# Tuning a nanobody against a baseplate protein J-like domain

The target was a baseplate protein J-like domain-containing protein from Hadesarchaea archaeon B3_Hades, possibly just one domain of it. The site was a largely nonpolar patch of strands and adjoining loops, with a few charged side chains.

Target sequence: MIELYYRILKHDPEGRLVKDTGLIPSHSYVIQFLELIEGFFTQPVERAATDYLGVERAIYRGDRDIVLQGKVSAAVAYSINGIVVGTNAGETAEGNEDYSLDTQIEHSATGEAGKMNYQAVILTAPGVVGPNVDFDVARPFINETDATITVKEIGIQCLHGGVYRHLLLRDVVTAEDVLAGYTLTVVYTLRTTV

Starting nanobody: QVQLVESGGGPVEAGGSLRLSCAASGRGVGGYNLAWFRQAPGKEREFLSVLFGLIGKTSIADSVKGRFTMSRDPAKITVYLQMNGLKPEDTAVYYCAASDRLGSYAYYLPEEYDDWGQGTQVTVSS

Predicted complex (target, then binder):
């Protein structure tokens, strides 16, 4: 019924498209995704989700602001939520109880080694495209360094209560080499089809 | 460094159609977000649509959804606004705008765009 896809694009420093994977099915919701959804429907007194440090954090206890639950909109430089990317240095497989990427790439706008310039998240309203209704979350990442950065995992983190980070999705992907000056764009699409 | 030239405006009768064009030029502009806004006399600029250059997707304002569509000719970095079912309320100056902020969740705000065309007048008669 509800399907999840990701798409990875790369552009060179001149803005020319050099790779587009198209939509690839994702199978990679983690338990925190459903725990947040349960809280939306039930307003539970003692529900918890594991944050990115492995710490249980109460969900919806006394908090009635649903709009702030699971925030994935992120400004430039905010690598604590939205789409995140990583190197998967530990070569870990996707797990339903993952609470973080294996090895997240951190943000830098100034070309610090091994870091990428996290751009603001793109959020589109749900839209009808033929038989489908799509909701997209996208994020560009610029390699400002003078060396190649290889991305092997992608995901979405949300902010709960404005402060707690919860992993919602993690995909281990075919290695994507992002050359110096190149931009990697990750798109997640949530889709319903008739 | 980014130049935007609108064309295709003019008078049109209610119920008619127009296609506006915005020719964009400048280094890296193919990855930029390109948007259409309009401004009626005495009103603030109104967001109509955006094309996110890096992903090739568009977002259309609810007020014109179903009547206006946005598209791109990638060979020339030209974006179009196809306007159907025009009404007298659509009379405005239509602007093309560009942002080198490659991501944005506030793309409907004029402040997100640093480069603007001079605008093209659309006048819809009843």
């Amino acid at each position: 019924m509800i399907e999840l896809y990701y798409r990875i694009l790369k552009h060179d420093p001149e803005g020319r498209l050099v790779k587009d994977t198209g939509l690839i099915p994702s199978h990679s919701y983690v338990i925190q995704f459903l725990e947040l959804i349960e809280g939306f429907f039930t307003q539970p007194v003692e529900r918890a989700a594991t944050d990115y440090l492995g710490v249980e954090r109460a969900i919806y206890r006394g908090d009635r602001d649903i709009v702030l639950q699971g925030k994935v909109s992120a400004a430039v430089a905010y690598s604590i939520n939205g789409i995140v990317v990583g190197t998967n240095a530990g070569e870990t497989a996707e797990g339903n109880e993952d609470y973080s990427l294996d090895t997240q790439i951190e943000h830098s706008a100034t070309g610090e080694a091994g870091k990428m310039n996290y751009q603001a998240v793109i959020l589109t309203a749900p839209g009808v495209v033929g038989p489908n209704v799509d909701f997209d979350v996208a994020r560009p990442f610029i390699n400002e360094t003078d060396a190649t950065i290889t991305v092997k995992e992608i995901g979405i983190q949300c902010l709960h209560g404005g402060v707690y980070r919860h992993l919602l999705l993690r995909d281990v992907v075919t290695a994507e080499d992002v050359l110096a000056g190149y931009t990697l764009t990750v798109v997640y699409t949530l889709r319903t089809t008739v | 460094q980014v130049q935007l030239v609108e064309s295709g405006g003019g008078p049109v009768e209610a119920g008619g159609s127009l296609r506006l064009s915005c020719a964009a030029s400048g280094r890296g502009v193919g990855g930029y977000n390109l948007a259409w806004f309009r401004q009626a006399p005495g009103k603030e600029r109104e967001f109509l649509s955006v094309l996110f250059g890096l992903i090739g997707k568009t977002s259309i304002a609810d007020s014109v959804k179903g009547r206006f569509t946005m598209s791109r000719d990638p060979a020339k970095i030209t974006v179009y606004l196809q306007m159907n079912g025009l009404k007298p309320e659509d009379t405005a100056v239509y602007y093309c705008a560009a942002s080198d902020r490659l991501g944005s969740y506030a793309y409907y705000l004029p402040e997100e765009y640093d480069d603007w065309g001079q605008g093209t007048q659309v006048t819809v008669s009843s």

All structures and effects on binding here are a prediction model's presumably reasonable guesses, and none was measured. Numbering is sequential along each chain, without an antibody scheme. Mutations were always on the binder, and "the parent" means the best design at the time.

## CDR3 and the nonpolar patch

Trial 1 made Arg101Ile/Ala106Gly, at two CDR3 positions with no steady target contact. Carrying these, the binder was predicted to interact far more weakly than the parent. No reliable bound arrangement emerged, so contacts could not explain the loss. One or both original residues may have supported the loop's shape.

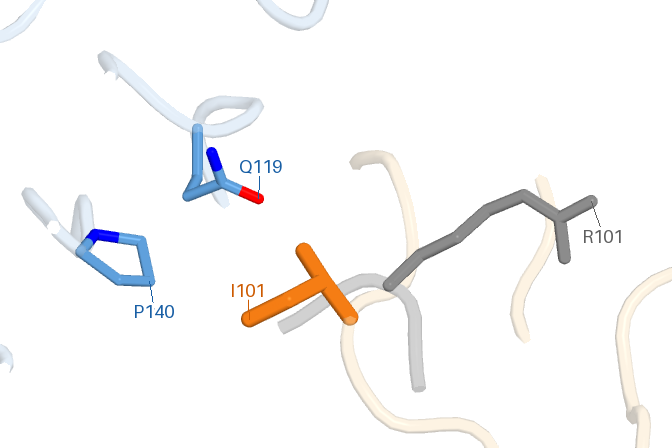
Arg101Ile with target Gln119 and Pro140, showing the old side chain in gray, the new one in orange and target residues in blue. Dashes in these pictures mark polar contacts in a single prediction; a bond that most other predictions lack is treated as absent in the text.

Trial 2 made Leu102Phe/Ser104Ala. Leu102 lay against target Pro140 and Ile142, while Ser104 grazed the target from Ala120 to Leu123. Compared with the parent, the variant showed a large loss of predicted affinity. It could not be placed with confidence. The ring may have been too bulky, though losing the serine could also have mattered.

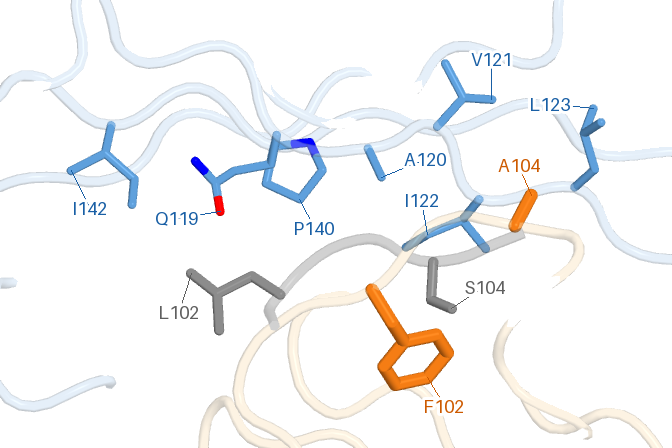
Leu102Phe/Ser104Ala laid onto the parent's pose, with target Gln119 to Leu123, Pro140 and Ile142.

Trial 3 made Tyr105Arg/Ala106Tyr. Tyr105 rested on the target's Ser73, Ala74 and Ala75 and shared a backbone hydrogen bond with its Val121, while Ala106 had no steady partner. Predicted binding went far down against the parent. The docking became uncertain, perhaps because arginine suited the alanine-rich loop poorly or because position 106 lacked room for a ring.

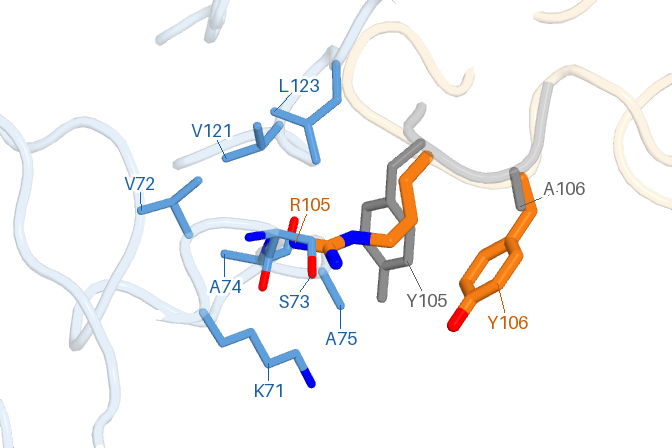
Tyr105Arg/Ala106Tyr laid onto the parent's pose, with target Lys71 to Ala75, Val121 and Leu123.

Trial 4, Gly28Asp/Tyr105Trp, changed the same tyrosine along with a CDR1 glycine that brushed target Glu14. The modelled interaction was far weaker than the parent's, with no dependable pose. Aspartate may have repelled Glu14, or tryptophan may have been too large for the target loop.

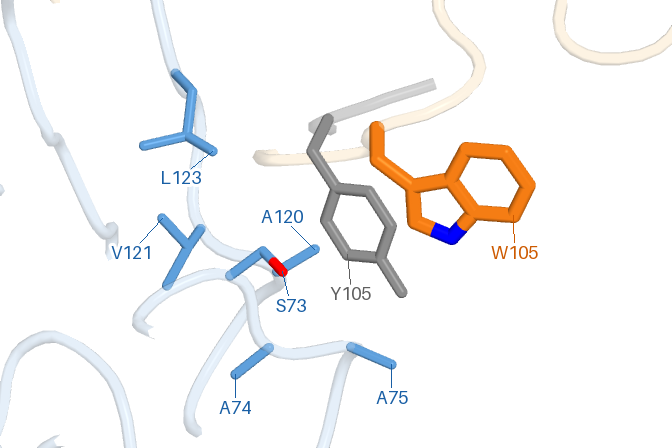
Tyr105Trp with target Ser73 to Ala75, Ala120, Val121 and Leu123.

Trial 5 made Gly103Ser/Tyr107Trp. Gly103 lightly touched target Gln119, Ala120, Ile122 and Pro140, and Tyr107 hydrogen-bonded to the backbone of target Leu123. Relative to the parent, computed affinity fell steeply, and no convincing complex remained. Glycine may have allowed a close approach that a side chain would block, and tryptophan lacked the tyrosine's hydroxyl, so either mutation could have been responsible.

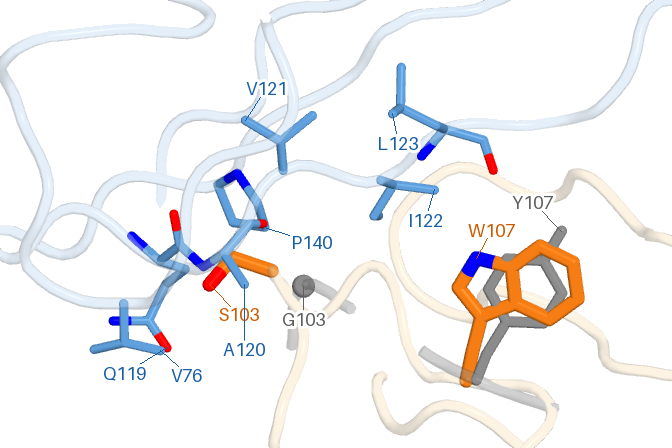
Gly103Ser/Tyr107Trp laid onto the parent's pose, with target Val76, Gln119 to Leu123 and Pro140.

## CDR1 and the target's loops

Trial 6 made Arg27Tyr, replacing a CDR1 arginine that formed a salt bridge with target Glu14. Predicted binding was about flat against the parent, and the mutation was not kept. Tyr27 found no steady contact, which suggested that the bridge had been worth little, as is common for ion pairs exposed to water.

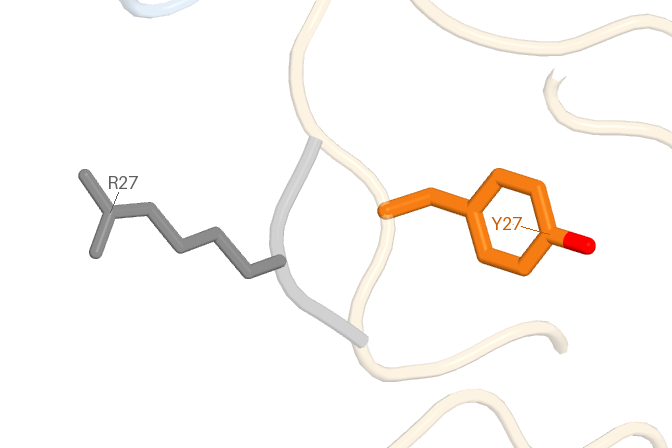
Arg27Tyr with the parent laid onto the new pose and no target residue close enough to draw.

Trial 7 made Gly30Asp, at a CDR1 position without a steady target partner. The modelled interaction roughly matched that of the parent, which stayed in place. Asp30 did not engage the target either and presumably faced solvent. Elsewhere, binder Lys65 gained a hydrogen bond to the backbone of target Pro126, and binder Leu102 reached target Gln119, without evident benefit.

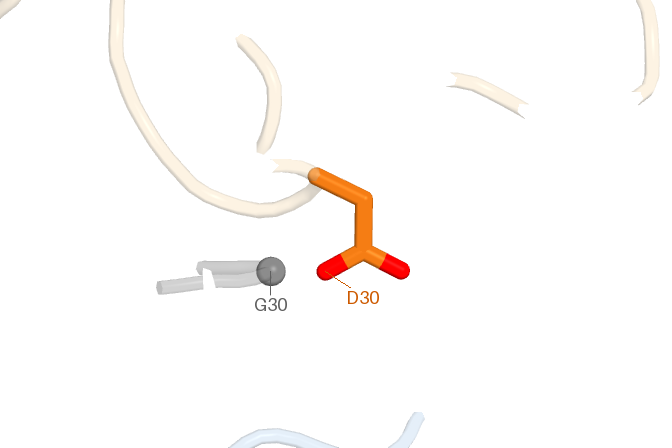
Gly30Asp, with no target residue close enough to draw.

Trial 8 made Gly30Pro/Tyr105Phe, changing that glycine and the tyrosine lying on target Ser73 to Ala75. Compared with the parent, the binder gained predicted affinity, and both mutations were carried forward. Pro30 grazed target Glu14 and Gly15. Phe105 kept the loop contacts and the backbone bond to Val121, and added target Ala120. Proline may have stiffened CDR1, and dropping the hydroxyl may have suited the nonpolar surface, but their shares could not be separated.

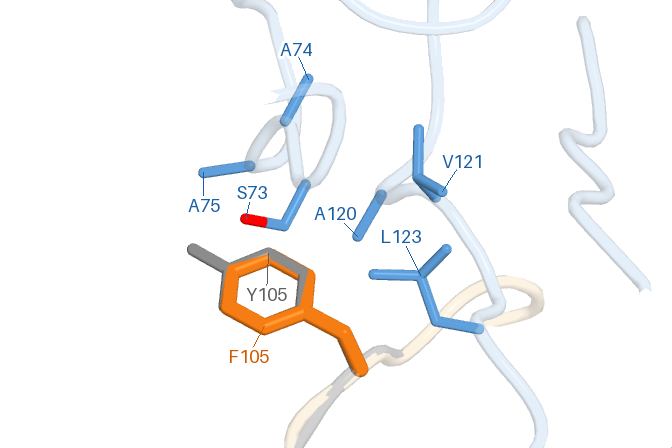
Tyr105Phe with target Ser73 to Ala75, Ala120, Val121 and Leu123.

## CDR3 along target Gln119 to Leu123

Trial 9 made Gly103Leu/Tyr107Leu. Gly103 still sat close to target Gln119, Ala120, Ile122 and Pro140, while Tyr107 now only skimmed target Leu123 to Ala125. Predicted binding dropped far below the parent's, with no trustworthy pose. Crowding at 103 was again plausible, although this position never changed without 107.

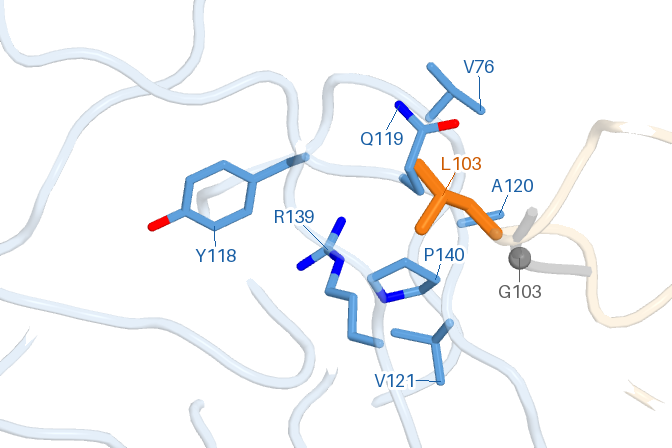
Gly103Leu laid onto the parent's pose, with target Val76, Tyr118 to Val121, Arg139 and Pro140.

Trial 10 made Ser104Glu alone, at the serine that grazed target Ala120 to Leu123. Carrying it, the binder was expected to interact far more weakly than the parent. Its placement became unreliable. The likely problem was a longer, charged side chain against a nonpolar stretch, where it would shed water with no opposite charge to compensate.

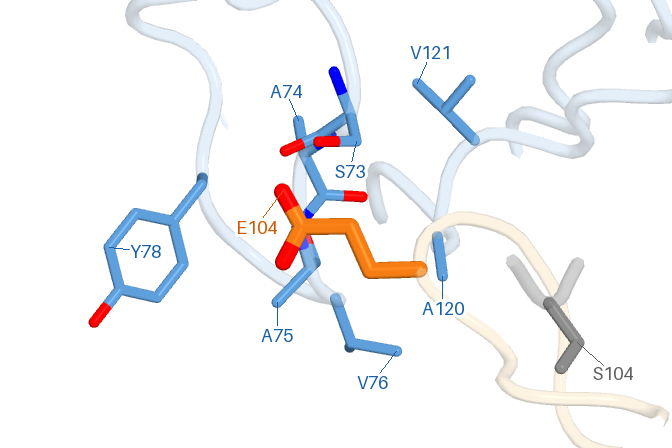
Ser104Glu laid onto the parent's pose, with target Ser73 to Val76, Tyr78, Ala120 and Val121.

Trial 11, Leu102Phe/Ser104Met, changed that serine and the leucine on target Pro140 and Ile142. The variant showed a large loss of computed affinity relative to the parent. Yet Phe102 kept both partners and Met104 still brushed target Ala120 to Ile122, so the contacts did not explain the drop. Touching the same residues need not mean fitting them equally well.

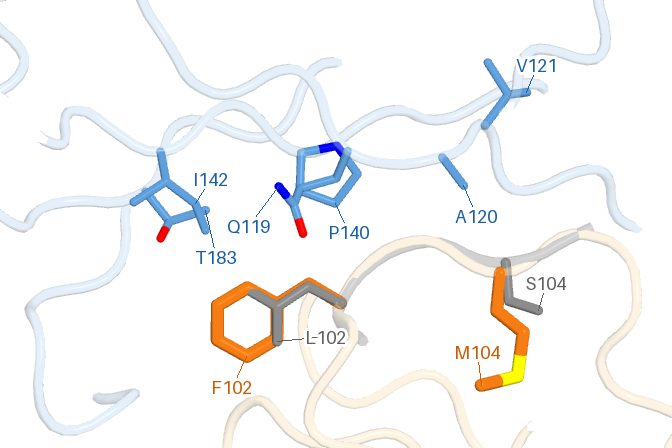
Leu102Phe/Ser104Met with target Gln119 to Val121, Pro140, Ile142 and Thr183.

## CDR2 and the strands

Trial 12 made Leu54Met, at a CDR2 leucine seated against target His11 and Pro140. Predicted binding went up against the parent, and the mutation was kept. Met54 held on to His11 and contacted target Thr183 in place of Pro140. Binder Ile55 and Tyr107 also settled against target Ile122 and Thr124, respectively. The longer, unbranched side chain probably followed the surface better while staying nonpolar.

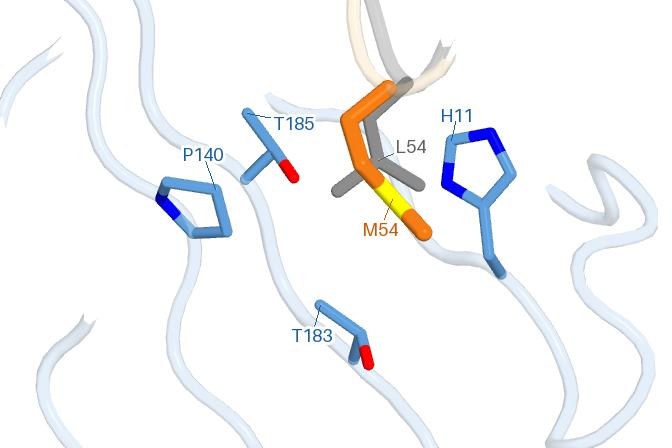
Leu54Met with target His11, Pro140, Thr183 and Thr185.

Trial 13 made Phe52Val/Ser104Ile. Phe52 in CDR2 covered target Ile122 and Thr124, and Ser104 retained its light contacts. The modelled interaction was weaker than the parent's. Val52 reached only Ile122, while Ile104 made a backbone hydrogen bond with target Val121. Binder Leu102 and Phe105 gained some packing, but the Arg27 salt bridge disappeared, as did the contacts of Met54 with target Thr183 and Tyr107 with target Thr124. Valine may have been too small to replace the ring, though Ile104 could also have shifted the fit.

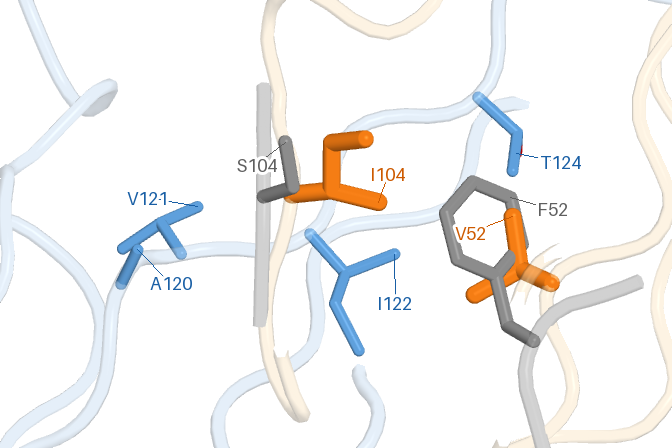
Phe52Val/Ser104Ile with target Ala120, Val121, Ile122 and Thr124.

## CDR1 and CDR3 around target Glu14, Ala74 and Pro140

Trial 14 made Arg27Tyr/Phe105Leu. Arg27 paired with target Glu14, and Phe105 lay on target Ser73 to Ala75 with its backbone bonded to Val121. The binder showed a gain in predicted affinity over the parent, and both mutations were carried forward. Tyr27 now rested on target Pro13 and Glu14. Leu105 kept the loop contacts and traded the hydrogen bond for packing against Val121, while the Ile55 and Tyr107 contacts gained in trial 12 lapsed. Arg27Tyr alone had been neutral, which might point to the leucine, but that was in a different parent where Tyr27 made no steady contact. Either or both could have helped.

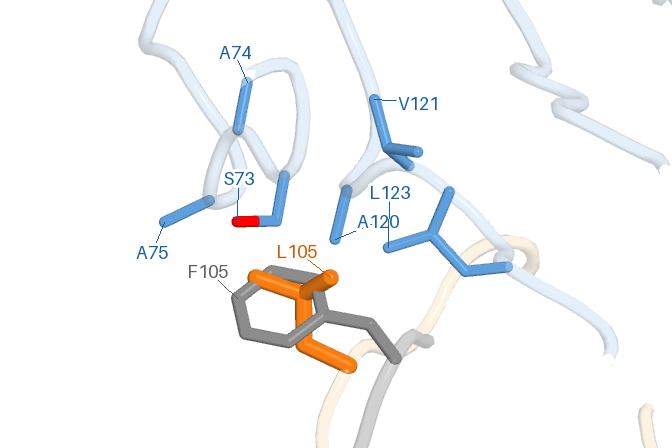
Phe105Leu with target Ser73 to Ala75, Ala120, Val121 and Leu123.

Trial 15 made Pro30Leu/Leu102Tyr. Pro30 by now sat against target Gly15, and Leu102 remained on target Pro140 and Ile142. Computed binding went far down against the parent, leaving no credible pose. As with phenylalanine, a ring at 102 may have fitted badly, although removing the proline could also have loosened CDR1.

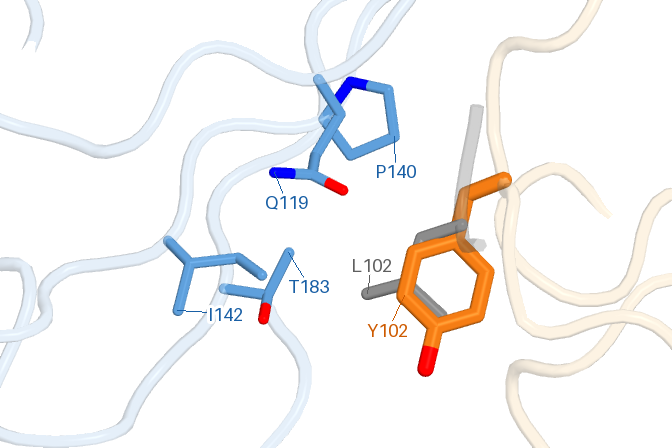
Leu102Tyr with target Gln119, Pro140, Ile142 and Thr183.

Trial 16 made Leu105Arg, replacing the leucine on target Ser73 to Ala75 and Val121. With it, the binder formed a weaker predicted interaction than the parent. Arg105 hydrogen-bonded to target Ser73 and lay along Ala74, Ala75 and Ala120, but it lost Val121 and came close to target Lys71. Repulsion between the positive charges probably helped outweigh the new bond, which would also fit trial 3.

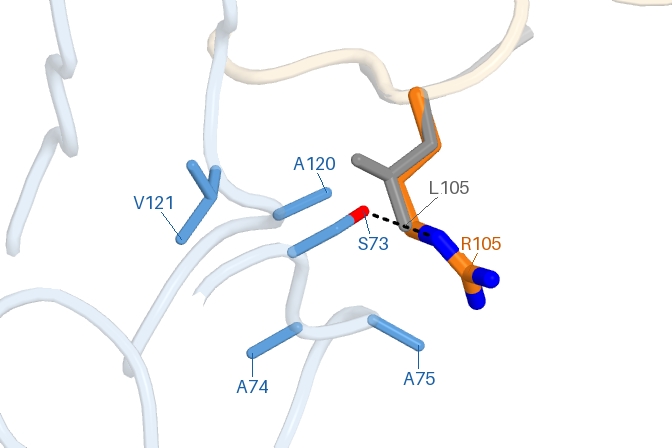
Leu105Arg with target Ser73 to Ala75, Ala120 and Val121.

## The whole interface

The best design came from trial 14 and carried Arg27Tyr/Gly30Pro/Leu54Met/Tyr105Leu relative to the start. It was predicted to bind far better than the starting nanobody, with a confidently modelled interface.

Final sequence: QVQLVESGGGPVEAGGSLRLSCAASGYGVPGYNLAWFRQAPGKEREFLSVLFGMIGKTSIADSVKGRFTMSRDPAKITVYLQMNGLKPEDTAVYYCAASDRLGSLAYYLPEEYDDWGQGTQVTVSS

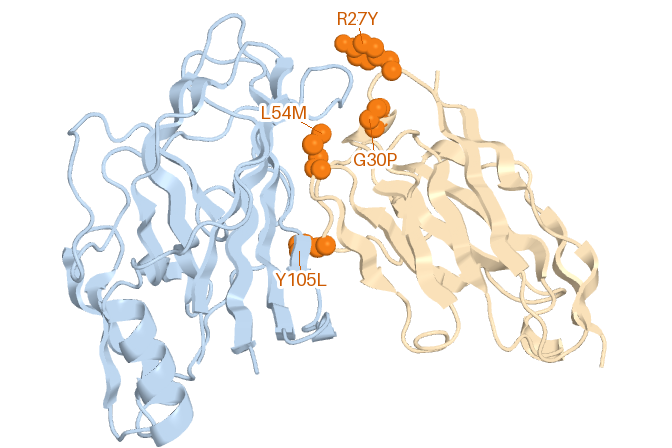
The final complex, with the target in pale blue, the binder in pale orange and the side chains that differ from the start as orange spheres.

The predictions favored a mostly nonpolar face built from CDR2 and CDR3. In CDR2, that meant aromatic Phe52 on target Ile122 and Thr124, and flexible Met54 on target His11, Pro140 and Thr183, the only gain traced to a single mutation. Binder Ile55 contacted target Arg7, Ala138 and Val187, and binder Lys57 formed a salt bridge with target Asp136, though neither was varied.

In CDR3, they favored medium-sized aliphatic side chains: Leu102 on target Pro140 and Ile142, and Leu105 on target Ser73 to Ala75 and Val121, with small Gly103 and Ser104 between them. In CDR1, Tyr27 and Pro30 covered target Pro13 to Gly15, and a salt bridge to Glu14 appeared dispensable.

The clearest things to avoid in these predictions were glutamate at 104 and arginine at 105. Paired mutations also argued, less directly, against rings at 102, tryptophan at 105, any side chain at 103, a smaller residue at 52, and disturbing Arg101, Ala106 or Tyr107.